Substitutions in a minibinder against a prenyltransferase/squalene oxidase-like repeat protein

The target was a prenyltransferase/squalene oxidase-like repeat protein from Actinomycetota.

Target sequence: MVDVDAARTFVHGTGRLLDRRRLEHELDGGPPDVVLAALAGYRNTDGGVGALEPDLRSPASQPIPVRYALDVLAELPPSDEGRRLALGALGWLAAVTEPDGGVPFVLPTHDGQPAAPWLVPAPGSSLLATAQLVAGAHRLGLEHPWLAGADAYCWARVDDVDPADAYTVLYVVDLLDVAPDRERAAAALARLRDGVRAAMTPEGALPVPGGAVGEVLDPLLLAPAPDHAGASLVDDDVLDRALDRLADAQHEDGGWDVTWAAWHPTAHAEWRAAVTVDALRTLRAWGRR

Starting minibinder: MPPQIPPKKALRRLLKRLAEAPPEEKEGIRDHIGDLLRWVLVADGSLEGYEEIMDKVDDEELKELFERIQREWEEEQRRR

Predicted structure:
């Protein structure tokens, strides 16, 4: 059984303002505009977003914080201010998008600033990064000149995805969940389905080849809500057991923990608060609380 | 966020940057490689499998850093 009061206490004790406001919105009827106000504090004058992602702490705008911001906006009802924030971030993305329409995963502008050591700039665009950003834009129903090229970039590459590449599968499935061309998205998901299912463990997890020892992606990352396209990739009994494991993963302090090794204690604490809100949202989406 | 990029791939990216970087930037890149390897030790408990990648490196300061990181980890584990 999930202890909602303990989770509330944990997030207020350890979370940054943004995650405390997100928790209040999720649990206590907190107004969406105070979540939006906390989020807006991470906006830079170039329209992008920096420092928001706890493992990429550089103040300079980066694609990863933009993606994070789009995800937070998706938790909230639509508003003119939220739309303006999102459209500004897409304007910034346009300035860093490669000629092929793709966005790099990490830009070198964070060099010398605090960041997780795995966040290494590399030349060129990334389907991993671009799919996440395009999915975020589609989920918010945004229209922007940047989006057509970025969307085309992703579509040109969807059928080349290795079904064993767990992170790319995760974000391509998320893109297919929200892509406006529903027939095309359904057809692409159908082509990917058997390979993804063959790569899953009996628990529905996707192993991460070359990741940390034993690293898997939990099936609830693919299927964060019952109406998400990823839910069709995982059997119902497997999802039920995954939801039981998620509920049972609440720590004695009331919070959930990250599934990766931390590199920095402050980033770890911030992530624990953020993933606690995420866990509560997933359990609600599936009717477990 | 989880790494999303396999640590060995991240290492190979850093090694490419090291090889291409001007001399004044190389020490910062070696520091970044060191941070990545230390994190791998926390995550995995060993650098098994990384020796093959490091054997091909043509940078003596980095090879010395790799050996030092392993020794420091082994010493820390004995004190625990």

Every structure here was predicted, and every effect on binding was judged from those models rather than measured.

The first variant changed I to V at position 5, in the binder's N-terminal loop, and predicted binding stayed about the same. Both side chains rested against the target's F105, so isoleucine's extra carbon seemed to add little. The starting design remained the baseline.

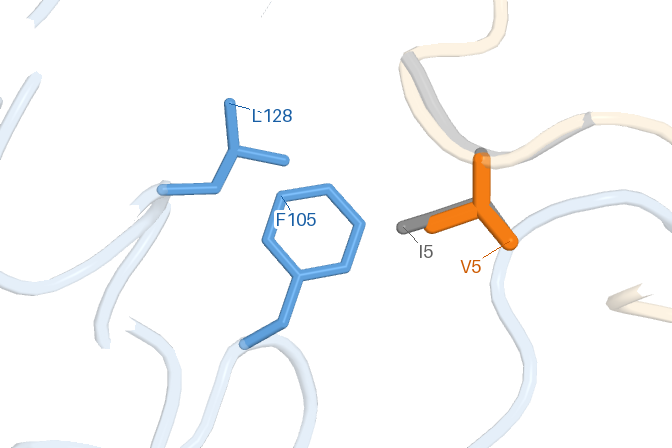
I to V at binder position 5 beside target F105 and L128, with the old side chain gray, the new one orange and target residues blue. Here and below, any dashes link polar atoms that lie close in one sampled model; the description keeps to bonds found in a majority of the models.

The next variant combined P to K at position 3, V to W at 42 and D to E at 44, and was predicted to bind more weakly. In the loop, K3 kept proline's contact with target W118, reached W260, and added a salt bridge to E215 and a backbone hydrogen bond to Y167. On helix 2, W42 only grazed the target, as valine had, and E44 kept the aspartate's partners. These contacts did not explain the loss, and no single substitution could be blamed.

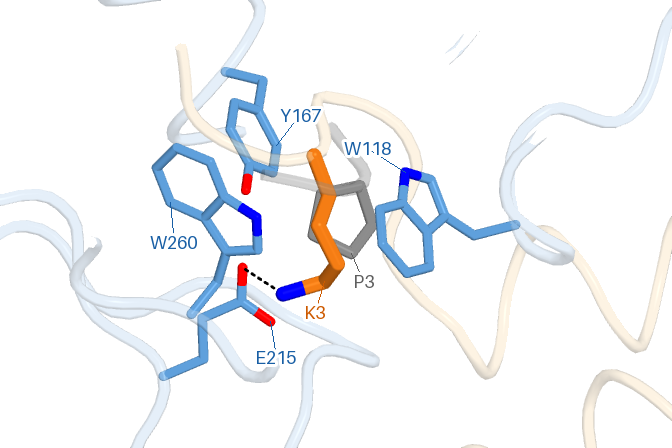
P to K at binder position 3, with target W118, Y167, E215 and W260.

Changing A to L at position 43, on helix 2, made the design less likely to bind, by the model. Alanine had just brushed target A212 and A261, whereas leucine pressed against both. Perhaps the gap between those target loops was too narrow to take a larger side chain comfortably.

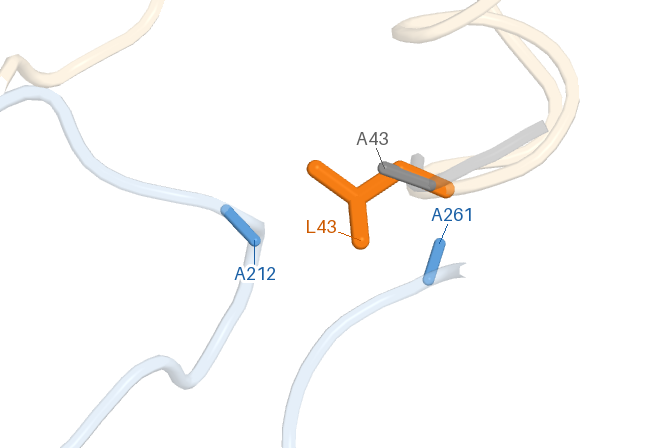
A to L at binder position 43, with target A212 and A261.

With P to A at position 3, predicted binding was essentially unchanged. Alanine gave up the contact with target W118, and the binder's P2 left target Y167, while its R13 gained contact with target V120. The proline ring appeared dispensable, but the substitution was not kept.

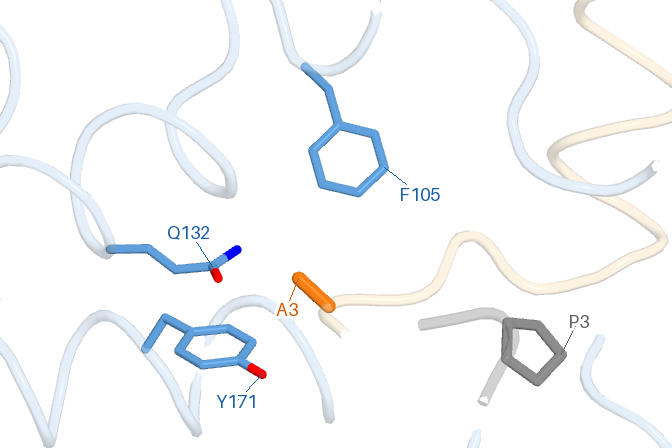
P to A at binder position 3, with the old binder laid onto the new pose near target F105, Q132 and Y171.

Then came R to K at position 17, on helix 1, which was predicted to strengthen binding. Arginine had formed a salt bridge with target D111, yet lysine made no lasting contact at all. Elsewhere, binder Q4 gained a hydrogen bond to target Y171, and binder R13 settled against target V120 and bonded to its backbone. Releasing the salt bridge may have let the binder seat better, although those R13 contacts had also appeared in variants that brought no gain. This design became the baseline.

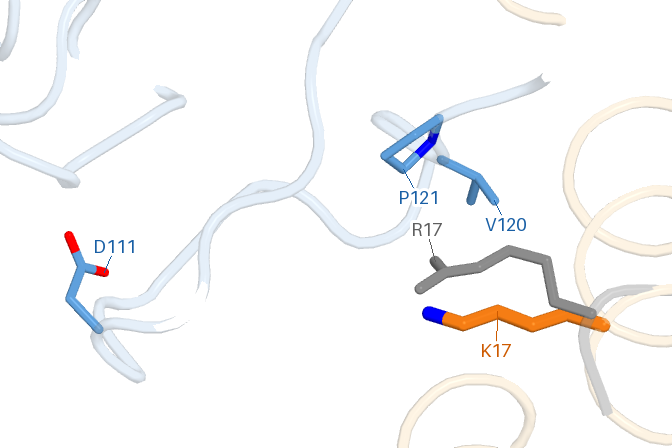
R to K at binder position 17, with target D111, V120 and P121.

On that background, Q to M at position 4, P to L at 7 and D to N at 44 together weakened predicted binding. Glutamine had sat among target F105, Y167 and Y171, hydrogen bonding to Q132 and Y171. Methionine touched I64, F105 and Y171 but made neither bond. Binder L7 added contact with target A212 and a backbone bond to G210, while N44 lost target A212 and R13 lost target V120. Removing the polar group at position 4 was a plausible cost, though it was not tested alone.

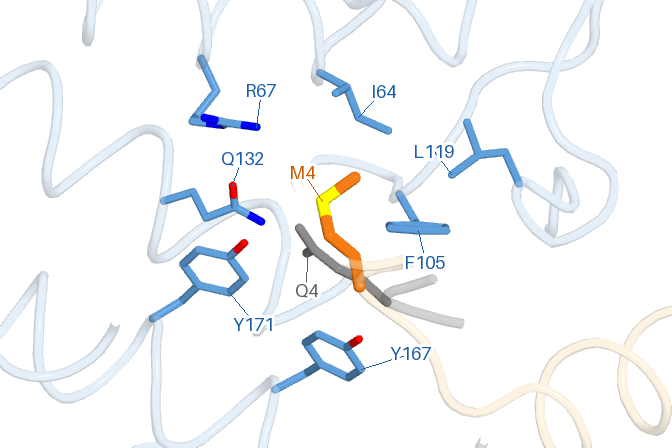
Q to M at binder position 4, with target I64, R67, F105, L119, Q132, Y167 and Y171.

A variant with L to F at position 14, A to S at 43 and D to N at 44 was far less likely to bind, by the model. F14 still met target V120, S43 still skimmed A212 and A261, and N44 held V213 but let go of A212. Farther off, binder M1 lost target W271, binder A10 lost target W118, and binder R13 lost its bond to V120. A bulky ring at 14 might have shifted helix 1, but the three effects could not be separated.

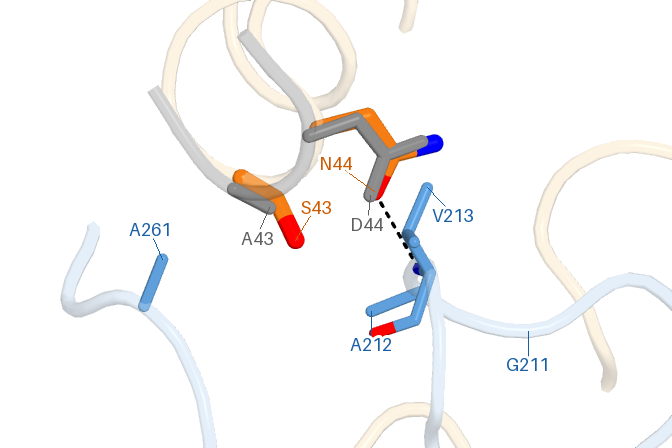
D to N at binder position 44 and A to S at 43, with target G211, A212, V213 and A261.

Combining M to F at position 1, A to L at 10 and W to F at 39 was predicted to weaken binding greatly. Methionine had lain against target E53, I64 and W271. F1 kept I64 but spread onto L128 and onto F105, Y167 and Y171, the target rings around binder Q4, which lost its hydrogen bonds. L10 touched target V120 as well as W118. F39, lacking a side-chain donor, lost tryptophan's bond to the backbone of target A261, along with the W263 contact. Crowding around Q4 and that missing bond were both possible causes.

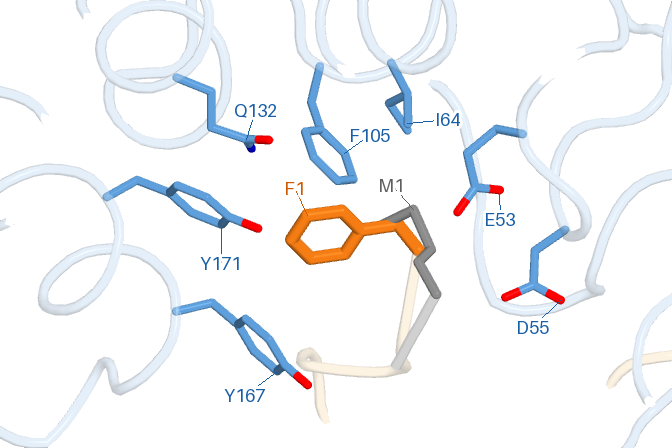
M to F at binder position 1, with target E53, D55, I64, F105, Q132, Y167 and Y171.

By itself, W to Y at position 39 left the design about as likely to bind, by the model. Tyrosine lost target P117 but kept W118, A261, W263 and the bond to the A261 backbone, its hydroxyl presumably standing in for the indole NH. Binder K8 also gained a backbone bond with target G210. The baseline did not change.

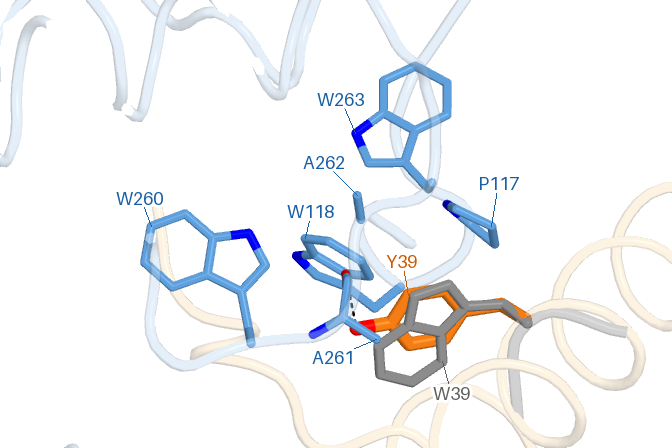
W to Y at binder position 39, with target P117, W118, W260, A261, A262 and W263.

Back on helix 1, L to M at position 14 gave a design predicted to bind more weakly. Methionine touched target V120 as leucine had, but binder P3 lost target W260, binder A10 lost target W118, and binder R13 lost its bond to V120. The more flexible side chain may have positioned the helix less well.

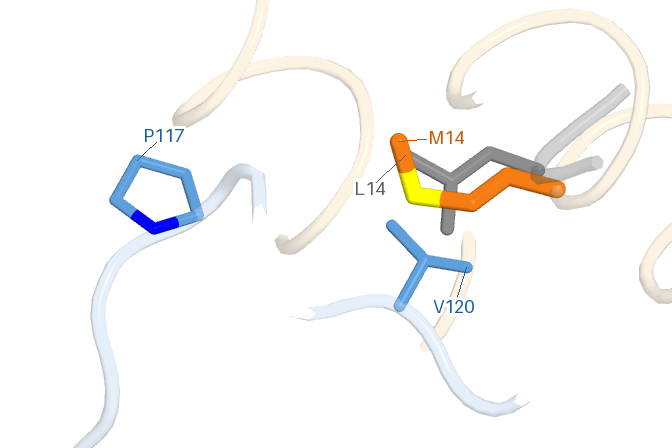
L to M at binder position 14, with target P117 and V120.

The substitution of L to A at position 14 also lowered predicted binding. Alanine still reached target V120 and nothing else changed, so the contacts offered no clear explanation. Taken with methionine, it suggested that leucine's size and branched shape both mattered.

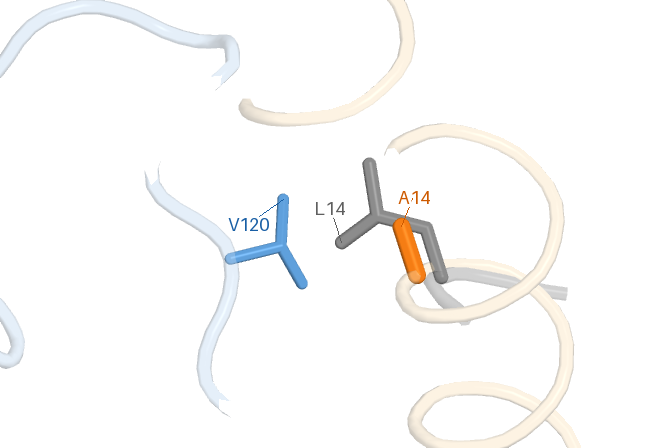
L to A at binder position 14, with target V120.

On helix 2, D to Y at position 35 made no appreciable difference to predicted binding. Aspartate had scarcely reached target P117, while tyrosine leaned on it and bonded to the backbone of A115. Binder P6 and K8 gained contacts with target V208 and G210, but binder H32 and L36 lost target P117 and W118, respectively. Gains and losses may have cancelled, and the baseline stood.

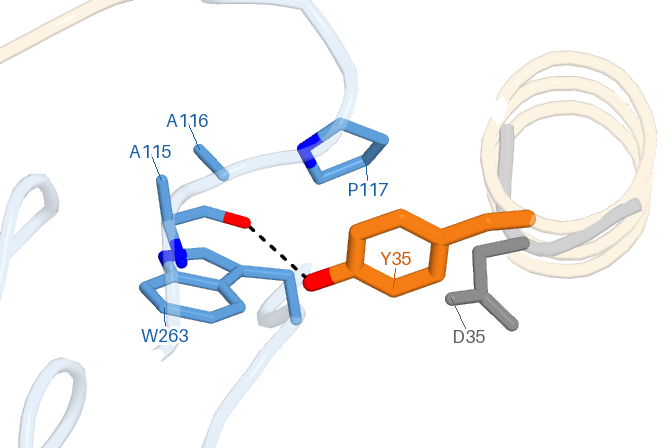
D to Y at binder position 35, with target A115, A116, P117 and W263.

Another variant on that helix carried H to W at position 32, W to Y at 39 and V to K at 42, and it was predicted to bind more tightly. W32 kept histidine's bond to the backbone of target P117, but its larger ring lay against V120 and P121 instead of P117. Y39 preserved all of tryptophan's contacts. Where valine had hardly reached target A261, K42 met A262 and bonded to its backbone. Binder P6 and K8 also engaged target V208 and G210. Since Y39 alone had been neutral, the gain probably involved W32, K42 or the combination. All three entered the baseline.

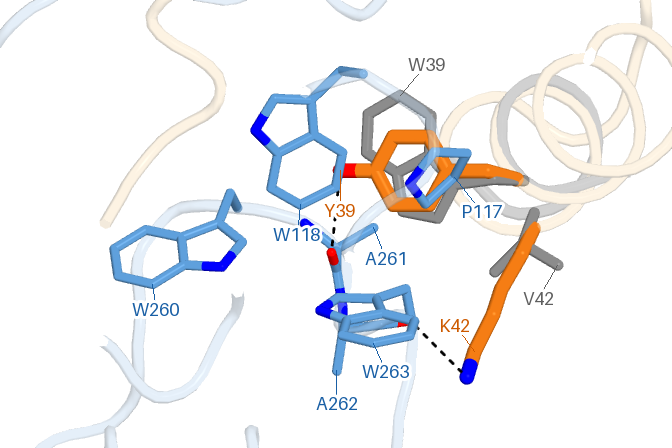
W to Y at binder position 39 and V to K at 42, with target P117, W118, W260, A261, A262 and W263.

Against this baseline, Q to E at position 4, P to L at 7 and K to L at 56 left predicted binding about level. E4 kept its aromatic neighbours and the bond to target Y171, trading the Q132 bond for a salt bridge with target R67. L7 exchanged proline's contact with target G211 for W118, A212 and a backbone bond to G210. Position 56, on helix 3, had no stable contact either way. None was carried forward.

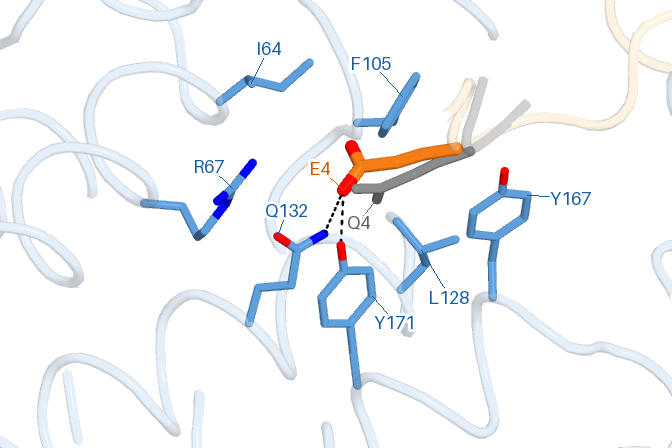
Q to E at binder position 4, with target I64, R67, F105, L128, Q132, Y167 and Y171.

Tried alone, P to L at position 7, at the start of helix 1, was predicted to neither strengthen nor weaken binding. Leucine, which has the backbone NH that proline lacks, again bonded to target G210 and touched W118 and A212. The binder's loop made new contacts with target W118, but Q4 lost its bond to target Y171 and M1 its bond to target D55. It looked like an even trade, and proline stayed.

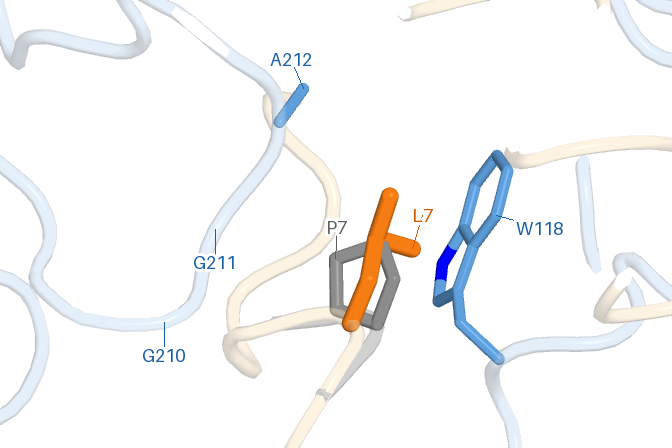
P to L at binder position 7, with target W118, G210, G211 and A212.

With only D to N at position 44, modelled binding again matched the baseline, which was retained. Asparagine lost target A212 but still touched V213 and bonded to its backbone. The negative charge therefore seemed unnecessary, hinting that the earlier losses involving N44 came from its companion substitutions, though the background had since changed.

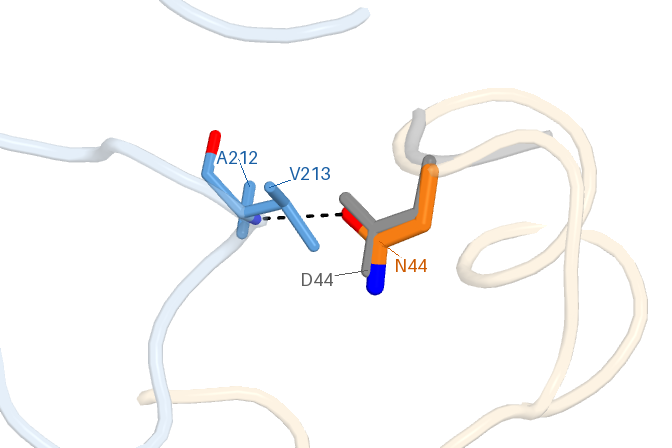
D to N at binder position 44, with target A212 and V213.

A variant with M to G at position 1, Q to E at 4 and L to A at 15 was predicted to bind about as tightly as the baseline, and was not adopted. Glycine lost methionine's side-chain contacts, but its backbone still bonded to target E53 and D55 and added W260. E4 kept the bond to target Y171 without the one to Q132, and position 15 stayed clear of the target. The backbone at position 1 may have mattered more than its side chain.

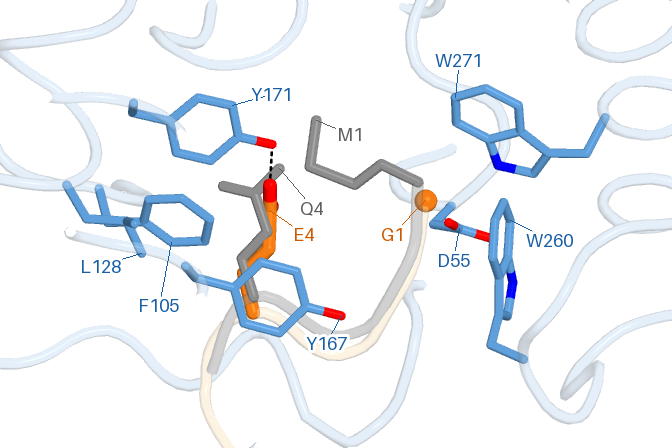
Q to E at binder position 4 and M to G at 1, with target D55, F105, L128, Y167, Y171, W260 and W271.

The best design overall thus carried R to K at position 17, H to W at 32, W to Y at 39 and V to K at 42. By the model, it was far more likely to bind than the starting design, and its interface was predicted with confidence.

Final sequence: MPPQIPPKKALRRLLKKLAEAPPEEKEGIRDWIGDLLRYVLKADGSLEGYEEIMDKVDDEELKELFERIQREWEEEQRRR

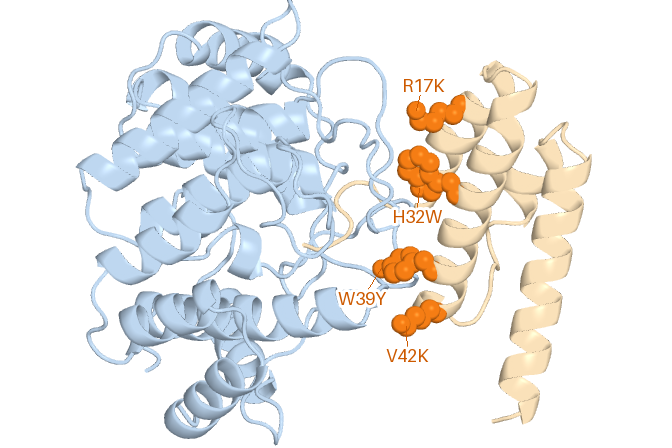
The whole final complex, with the target pale blue, the binder pale orange and side chains that differ from the start as orange spheres.

So what did this target want? The predictions favored an N-terminal loop whose backbone met target E53 and D55, with a polar side chain at position 4, glutamine or glutamate, among target F105, Y167 and Y171. On helix 1 they favored leucine at 14 against target V120, and lysine over arginine at 17. On helix 2 they favored side chains that both touched the target's loops and hydrogen bonded to their backbone: tryptophan or tyrosine at 39, aspartate or asparagine at 44, and tryptophan at 32 with lysine at 42, a pair only tested together. Positions 3, 5 and 7 tolerated alanine, valine and leucine, respectively.

The predictions argued against leucine at 43 and methionine or alanine at 14. With less certainty, because these came in combinations, they also disfavored methionine at 4 and phenylalanine at 1, 14 or 39. Extra contacts, even salt bridges, were no guarantee of tighter predicted binding.